Mutating a minibinder against an antibiotic biosynthesis monooxygenase

The target is an antibiotic biosynthesis monooxygenase from Sphingomonadales, or possibly one domain of it.

Target sequence: MRDRVIAEFPVKAGKRDEFEATLRSALPDTRAFDGCRDIKVFYDEERNTFVLIEKWDSFAHYDKYIAWRMETGLGAMLDPLLEDGAAALKISRLKATDI

Starting minibinder sequence: DRIERLLRDIYRFLKQVKRRFKDKRKKKIVEKLLKIVEAVLNKGLSGKEIKEAAERLHEIAEKAREKYPEDDGIYFIYLLISAYKRAVDEQ

Computed backbone of the complex, before any changes:
Amino acid sequence: MRDRVIAEFPVKAGKRDEFEATLRSALPDTRAFDGCRDIKVFYDEERNTFVLIEKWDSFAHYDKYIAWRMETGLGAMLDPLLEDGAAALKISRLKATDI
Amino acid sequence: DRIERLLRDIYRFLKQVKRRFKDKRKKKIVEKLLKIVEAVLNKGLSGKEIKEAAERLHEIAEKAREKYPEDDGIYFIYLLISAYKRAVDEQ
């Protein structure tokens, strides 16, 4: 699939190192999840935001993954780390173009 | 307790999205959901009343998902409430 999922995590001031450690701990399970093909992690210094650019076999595979994360406590894990809590997580589902 | 954890996760998330939503109709949906969640958390409801509350929460979340399919906050509300209803039904 050439489509992309982008997840943006705006972290609280002073939480960059802790969030990075959290990602390093969590991402092996994400990368092993059914349908996950690639995850690249970027950091935007101006917004103190981690940006993940992800490839999945389909948006339906991603939907199963994110449902599993939410059901198993992702919200509570993010609340102390993200600037405005877990609701600040932004997910974009991007359809490929032929441009 | 997984059921109680899910309900508290729903409560915290609803409070967060209520502050973030600018659309008055989305805010009203969240307020309706919050009233039900607060009743379950605070009023010592029976098992039957909890099952009825979970069903009503899920019905509201489903309708909201249909109306605002692109809204991530509403999507996450739907996922959490669906997990909560499933857990309540399995008890």

All structures and binding outcomes here are computed predictions, and none was measured in an assay.

Mutant 1. Y75→F + L80→M, both in binder helix 4, is predicted to be strongly unfavorable for binding relative to the starting design. Binder Y75 hydrogen-bonds to target D63 and rests against target I66. Phenylalanine keeps the I66 contact but lacks the hydroxyl needed for the bond. Binder M80, more flexible than leucine, still meets target M70. Either the missing bond or a poorer fit at position 80 could be responsible, and the starting design stays.

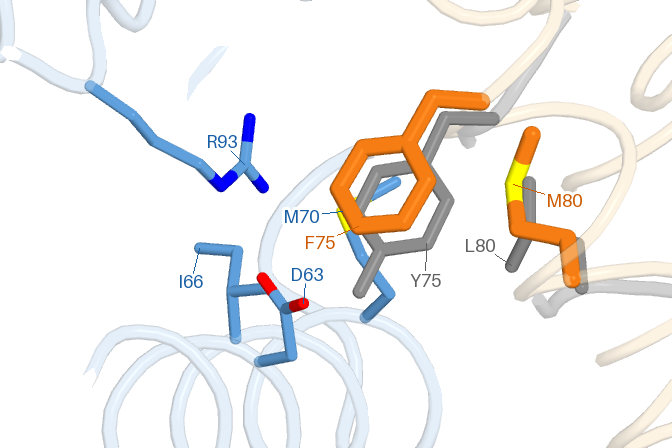
Y75→F + L80→M, with old side chains in gray, new ones in orange, and target D63, I66, M70 and R93 in blue. Dashes in these pictures mark polar contacts in a single prediction; the description keeps to bonds found in a majority of the models.

Mutant 2. The R5→E + L6→M + D72→S mutant seems, by prediction, to bind less strongly than the starting design. In helix 1, binder R5 loses its hydrogen bond to the backbone of target E71, and position 6 loses a glancing contact with that residue. In helix 4, binder S72 preserves the bond to the target's I91 backbone, while binder Y75 gains one to target R93. Placing glutamate near the acidic E71 is a plausible cost, though the mutations are not tested separately.

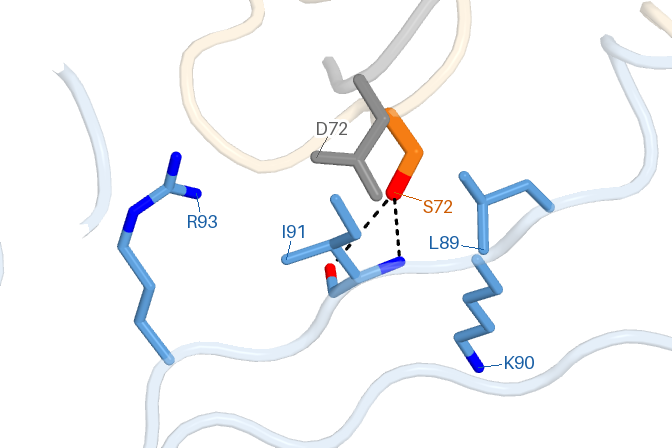
D72→S beside target L89, K90, I91 and R93.

Mutant 3. The complex with the F76→M + L79→F mutant is predicted to be far less tight than the starting complex. Binder F76, in helix 4, lies against a hydrophobic patch of target I66, M70, L89 and I91, and methionine loses I66. Binder position 79 trades target I66 and A67 for the charged D63, a poor partner for a phenyl ring. Binder Y75 also leaves I66, so uncovering that nonpolar side chain may explain the decline.

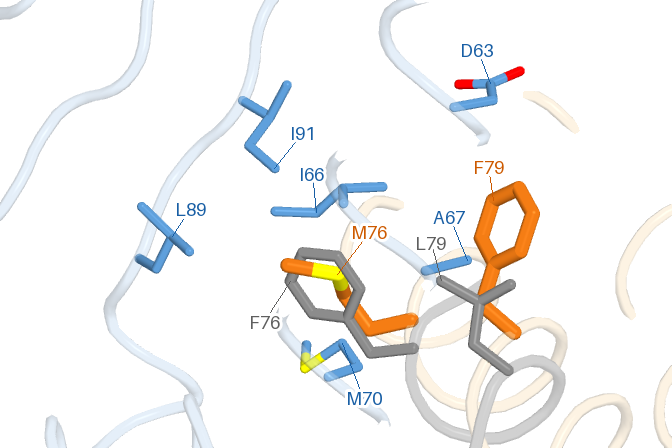
F76→M + L79→F with target D63, I66, A67, M70, L89 and I91.

Mutant 4. L6→V + R12→E + Y75→F is computed to be highly unfavorable for binding. In the starting design, binder L6 grazes target E71, binder R12 in helix 1 forms a salt bridge with target D79, and binder Y75 bonds to target D63. The mutant cannot be placed reliably on the target, so its contacts are unknown. Reversing the charge opposite D79 could turn attraction into repulsion, but the other mutations may contribute.

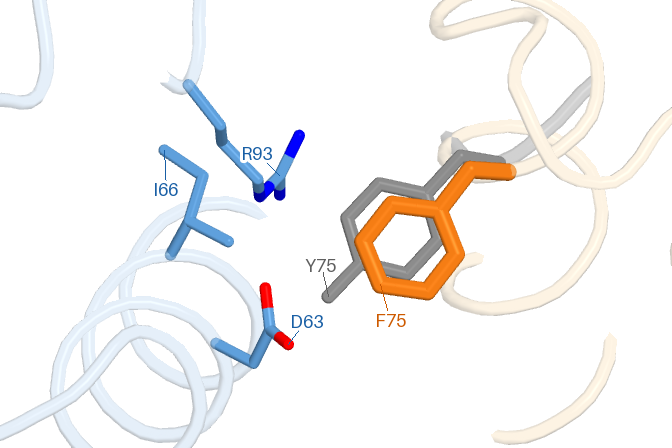
Y75→F, overlaid on the earlier design's pose, with target D63, I66 and R93.

Mutant 5. The R5→H + R12→V mutant is expected to bind far less strongly than the starting design. These helix 1 arginines reach the backbone of target E71 and the carboxylate of target D79, respectively. Histidine is shorter and mostly uncharged, and valine cannot form a salt bridge. Losing reach and positive charge against an acidic surface is a reasonable explanation, although there is no dependable model of the complex to check it against.

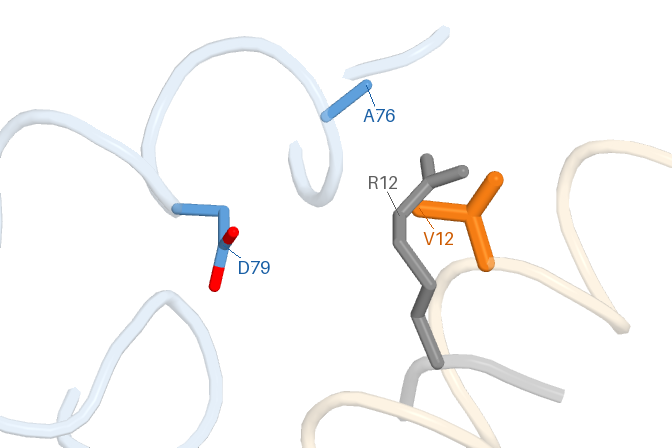
R12→V with target A76 and D79.

Mutant 6. With L6→Q + L80→M + R86→F, the modelled complex is much less tight than the starting one. Originally, binder L6 brushes target E71, binder L80 sits against target M70, and binder R86 in helix 4 pairs its charge with E71. Phenylalanine cannot maintain that salt bridge, which may be part of the problem. The mutant's position on the target is uncertain, so the cost cannot be assigned to any one mutation.

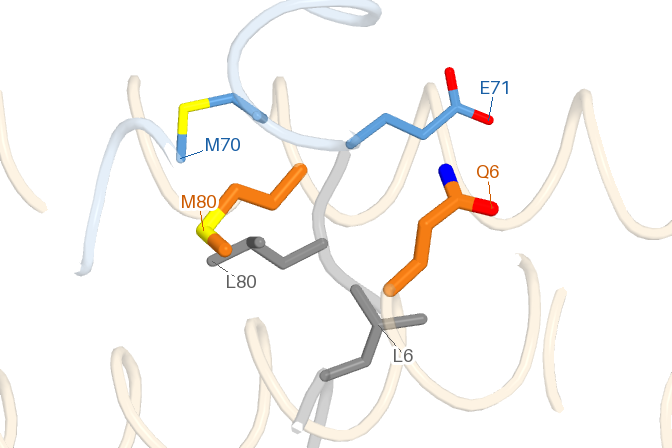
L80→M + L6→Q with target M70 and E71.

Mutant 7. L6→F + D9→V + Y75→E is predicted to be very unfavorable for binding. In helix 1 of the starting design, L6 only skims target E71, and D9 does the same at target G73 and A76. Binder Y75 is more closely engaged, and glutamate there would remove a ring from target I66 while bringing negative charge toward target D63. This reasoning rests on chemistry alone, since no trustworthy arrangement emerges for the mutant.

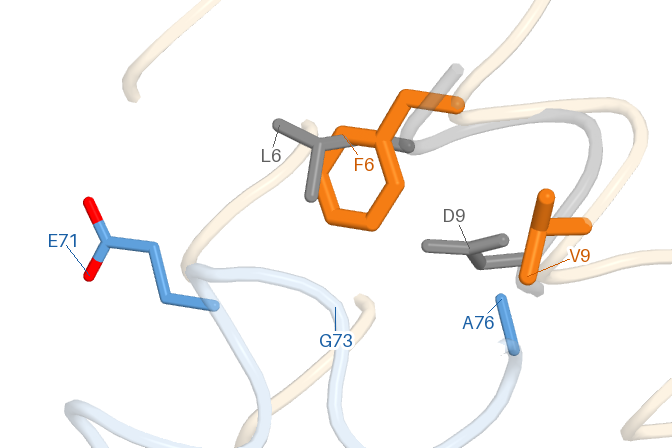
D9→V + L6→F, overlaid on the earlier design's pose, with target E71, G73 and A76.

Mutant 8. In the computation, the R12→H + L79→W mutant appears to bind far more weakly than the starting design. Histidine is a poor substitute for binder R12 in the salt bridge to target D79. Tryptophan may also be too bulky for the place where binder L79 fits against target I66 and A67. Both ideas remain inferences, because how this mutant sits on the target is unresolved.

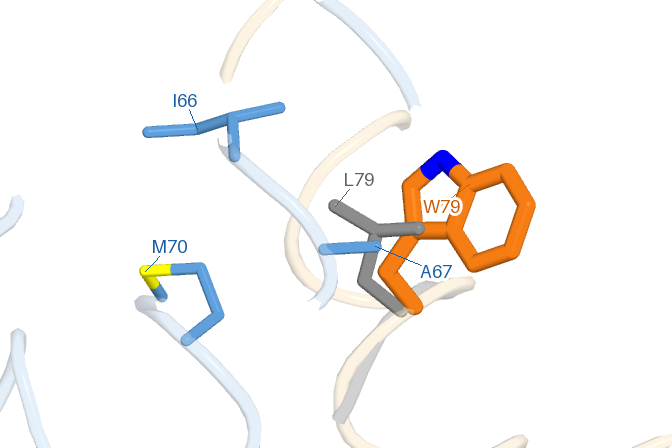
L79→W, overlaid on the earlier design's pose, with target I66, A67 and M70.

Mutant 9. The complex with F13→H + L80→V + A83→G is predicted to be far less tight, so the starting design remains the best design so far. In helix 1, binder F13 lies on target A86 and A87, whereas H13 meets target G75. Binder V80 still reaches target M70, but G83 has no methyl group to press on target E71. The whole binder shifts: its Q16 loses hydrogen bonds to target D79 and the A86 and A87 backbone, and its R65 pairs with target D63 but approaches the like-charged target R93. Reducing nonpolar surface on both helices may let the binder slip.

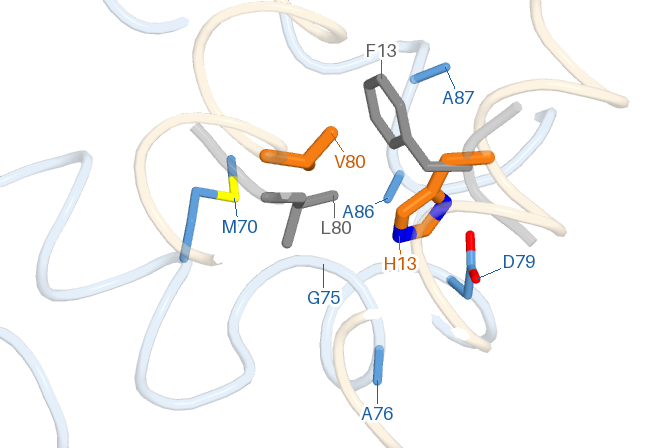
F13→H + L80→V with target M70, G75, A76, D79, A86 and A87.

Mutant 10. F13→M + D72→Q is predicted to be strongly favorable for binding, and both mutations are carried forward in the best design so far. Binder M13 keeps the contact with target A86 and A87. Binder Q72 retains the hydrogen bond to the target's I91 backbone and adds one to its L89 backbone, although binder R20 loses its bond to the backbone of target A87. Glutamine is longer than aspartate and can donate as well as accept hydrogen bonds, which probably suits the exposed backbone here. Flexible methionine may also fit the alanines better, so neither mutation can take sole credit.

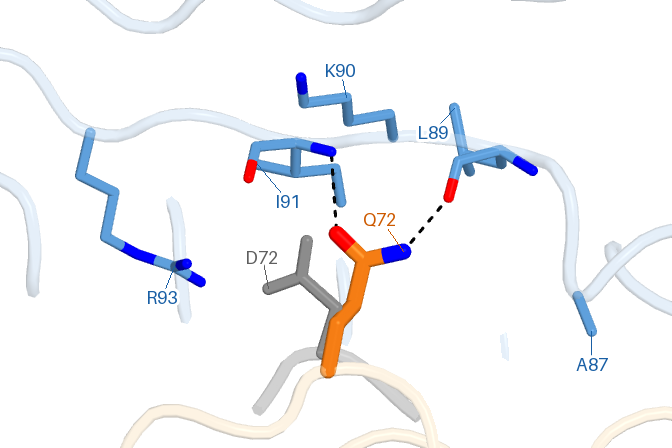
D72→Q with target A87, L89, K90, I91 and R93.

Mutant 11. The R5→W + R19→S mutant is expected to bind much less strongly than the best design so far. In helix 1, W5 lies across target E71, T72 and G73 in place of arginine's bond to the E71 backbone, and S19 gives up a salt bridge with target D84. Binder Q72 also loses its bond to target L89, and binder M13 leaves target A86. New contacts, including binder F76 with target A87, apparently do not compensate for the lost polar interactions.

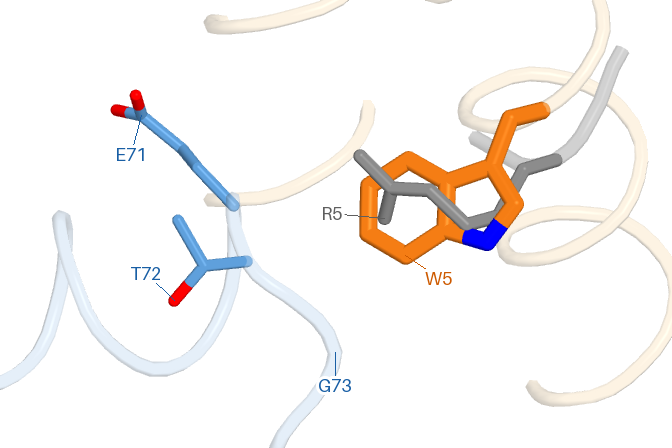
R5→W beside target E71, T72 and G73.

Mutant 12. With L6→F + D9→E, the computed complex is far less tight than that of the best design so far. Binder L6 now rests on target E71, and phenylalanine extends that contact to target M70. Binder E9, like D9, only grazes the surface. Meanwhile, binder R5 and Q72 lose their bonds to the backbone of target E71 and L89, respectively, and binder M13 leaves target A87. The larger side chains may nudge helix 1 out of position, so that extra local contact costs interactions elsewhere.

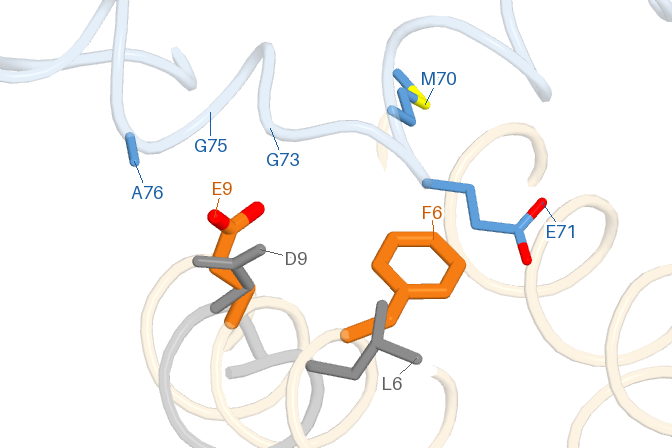
D9→E + L6→F with target M70, E71, G73, G75 and A76.

Mutant 13. R12→A + L80→K is predicted to be highly unfavorable for binding and is not kept. Alanine cannot replace binder R12's salt bridge to target D79, and lysine brings a charge to where binder L80 touches the nonpolar target M70. Burying a charge without a partner is usually costly. Either change could account for the result, but the modelled complex is too uncertain to distinguish them.

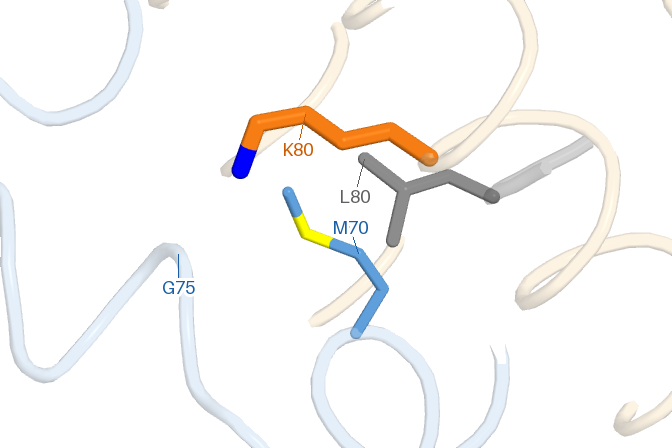
L80→K with target M70 and G75.

Mutant 14. The L6→I + M13→F + A83→L mutant seems, in the model, to bind far less strongly than the best design so far. Binder I6 loses contact with target E71, and neighboring R5 loses its bond to that residue's backbone, while the bulkier binder L83 still touches E71. Binder F13 contacts target A86 and A87 as methionine does, and binder R20 regains its bond to the A87 backbone. A disturbed fit around E71 may be responsible. A preference for methionine at position 13 is also possible, but is not isolated here.

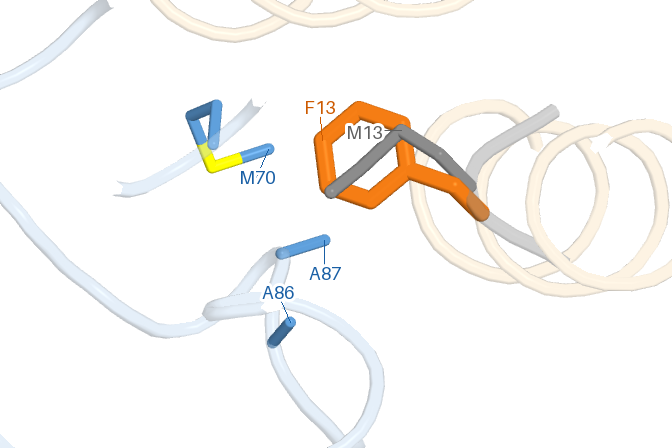
M13→F with target M70, A86 and A87.

Mutant 15. The complex with I10→L + G73→H + Y75→F is predicted to be tighter, and this mutant becomes the best design so far. Binder position 10, in helix 1, makes no lasting target contact before or after. In helix 4, H73 rests against target A87 and hydrogen-bonds to its backbone, a plausible gain over glycine, which has no stable contact. Binder F75 touches target D63 as well as I66. Y75→F also appears in mutants 1 and 4, but with different companions, and by this stage the tyrosine no longer bonds to D63, so its hydroxyl may be dispensable.

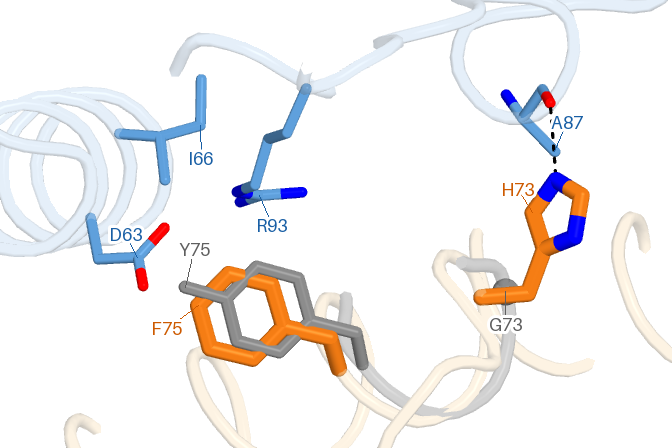
Y75→F + G73→H with target D63, I66, A87 and R93.

Mutant 16. R56→E + F75→R + F76→L is computed to be unfavorable for binding relative to the best design so far and is dropped. Binder position 56, in helix 3, has no persistent target contact with either side chain. Binder R75 leaves target D63 and I66 to lie against target R93, bringing positive charges together. Binder L76 keeps target M70 but no longer reaches L89 or I91. Charge repulsion and reduced coverage of the hydrophobic patch are both likely contributors.

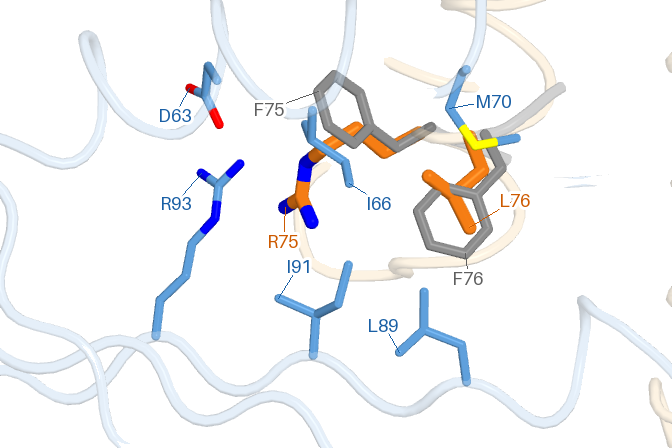
F76→L + F75→R with target D63, I66, M70, L89, I91 and R93.

The best design overall is mutant 15, which carries I10→L + F13→M + D72→Q + G73→H + Y75→F. It is predicted to bind far better than the starting design, and its interface is modelled with confidence.

Final sequence: DRIERLLRDLYRMLKQVKRRFKDKRKKKIVEKLLKIVEAVLNKGLSGKEIKEAAERLHEIAEKAREKYPEDQHIFFIYLLISAYKRAVDEQ

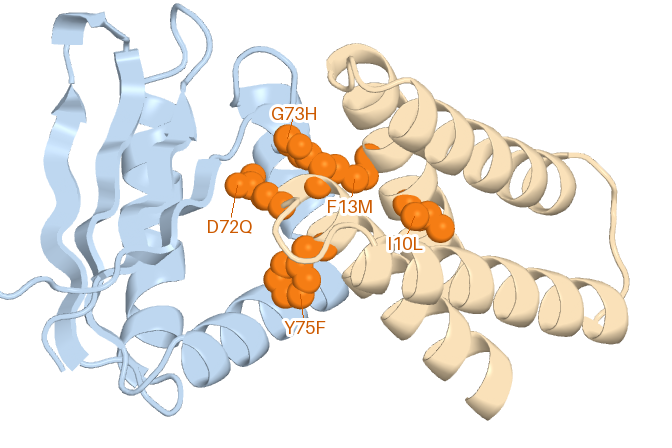
The whole final complex, with the target in pale blue, the binder in pale orange and side chains that differ from the start as orange spheres.

Against this target, the predictions favor a nonpolar center on binder helix 4, surrounded by polar contacts from helices 1 and 4. Because every mutant combines mutations, preferences at single positions are inferred. At the center, binder F75, F76, L79 and L80 cover target I66, A67, M70, L89 and I91, with aromatic rings favored at 75 and 76 and leucines at 79 and 80. Nearby, binder M13 suits target A86 and A87, while binder L6 and the small A83 fit against target E71.

Around that center, the favored side chains complement the target's acids or bond to its backbone. Binder R2 and R86 pair with target E71, binder R5 reaches the E71 backbone, and binder R12 pairs with target D79. Binder Q16, Q72 and H73 supply hydrogen bonds along the target backbone at A86, A87, L89 and I91.

The predictions disfavor combinations that replace the binder's arginines at 5, 12 or 86, put charge at 75 or 80, remove the ring at 76, or add bulk at 6, 79 or 83.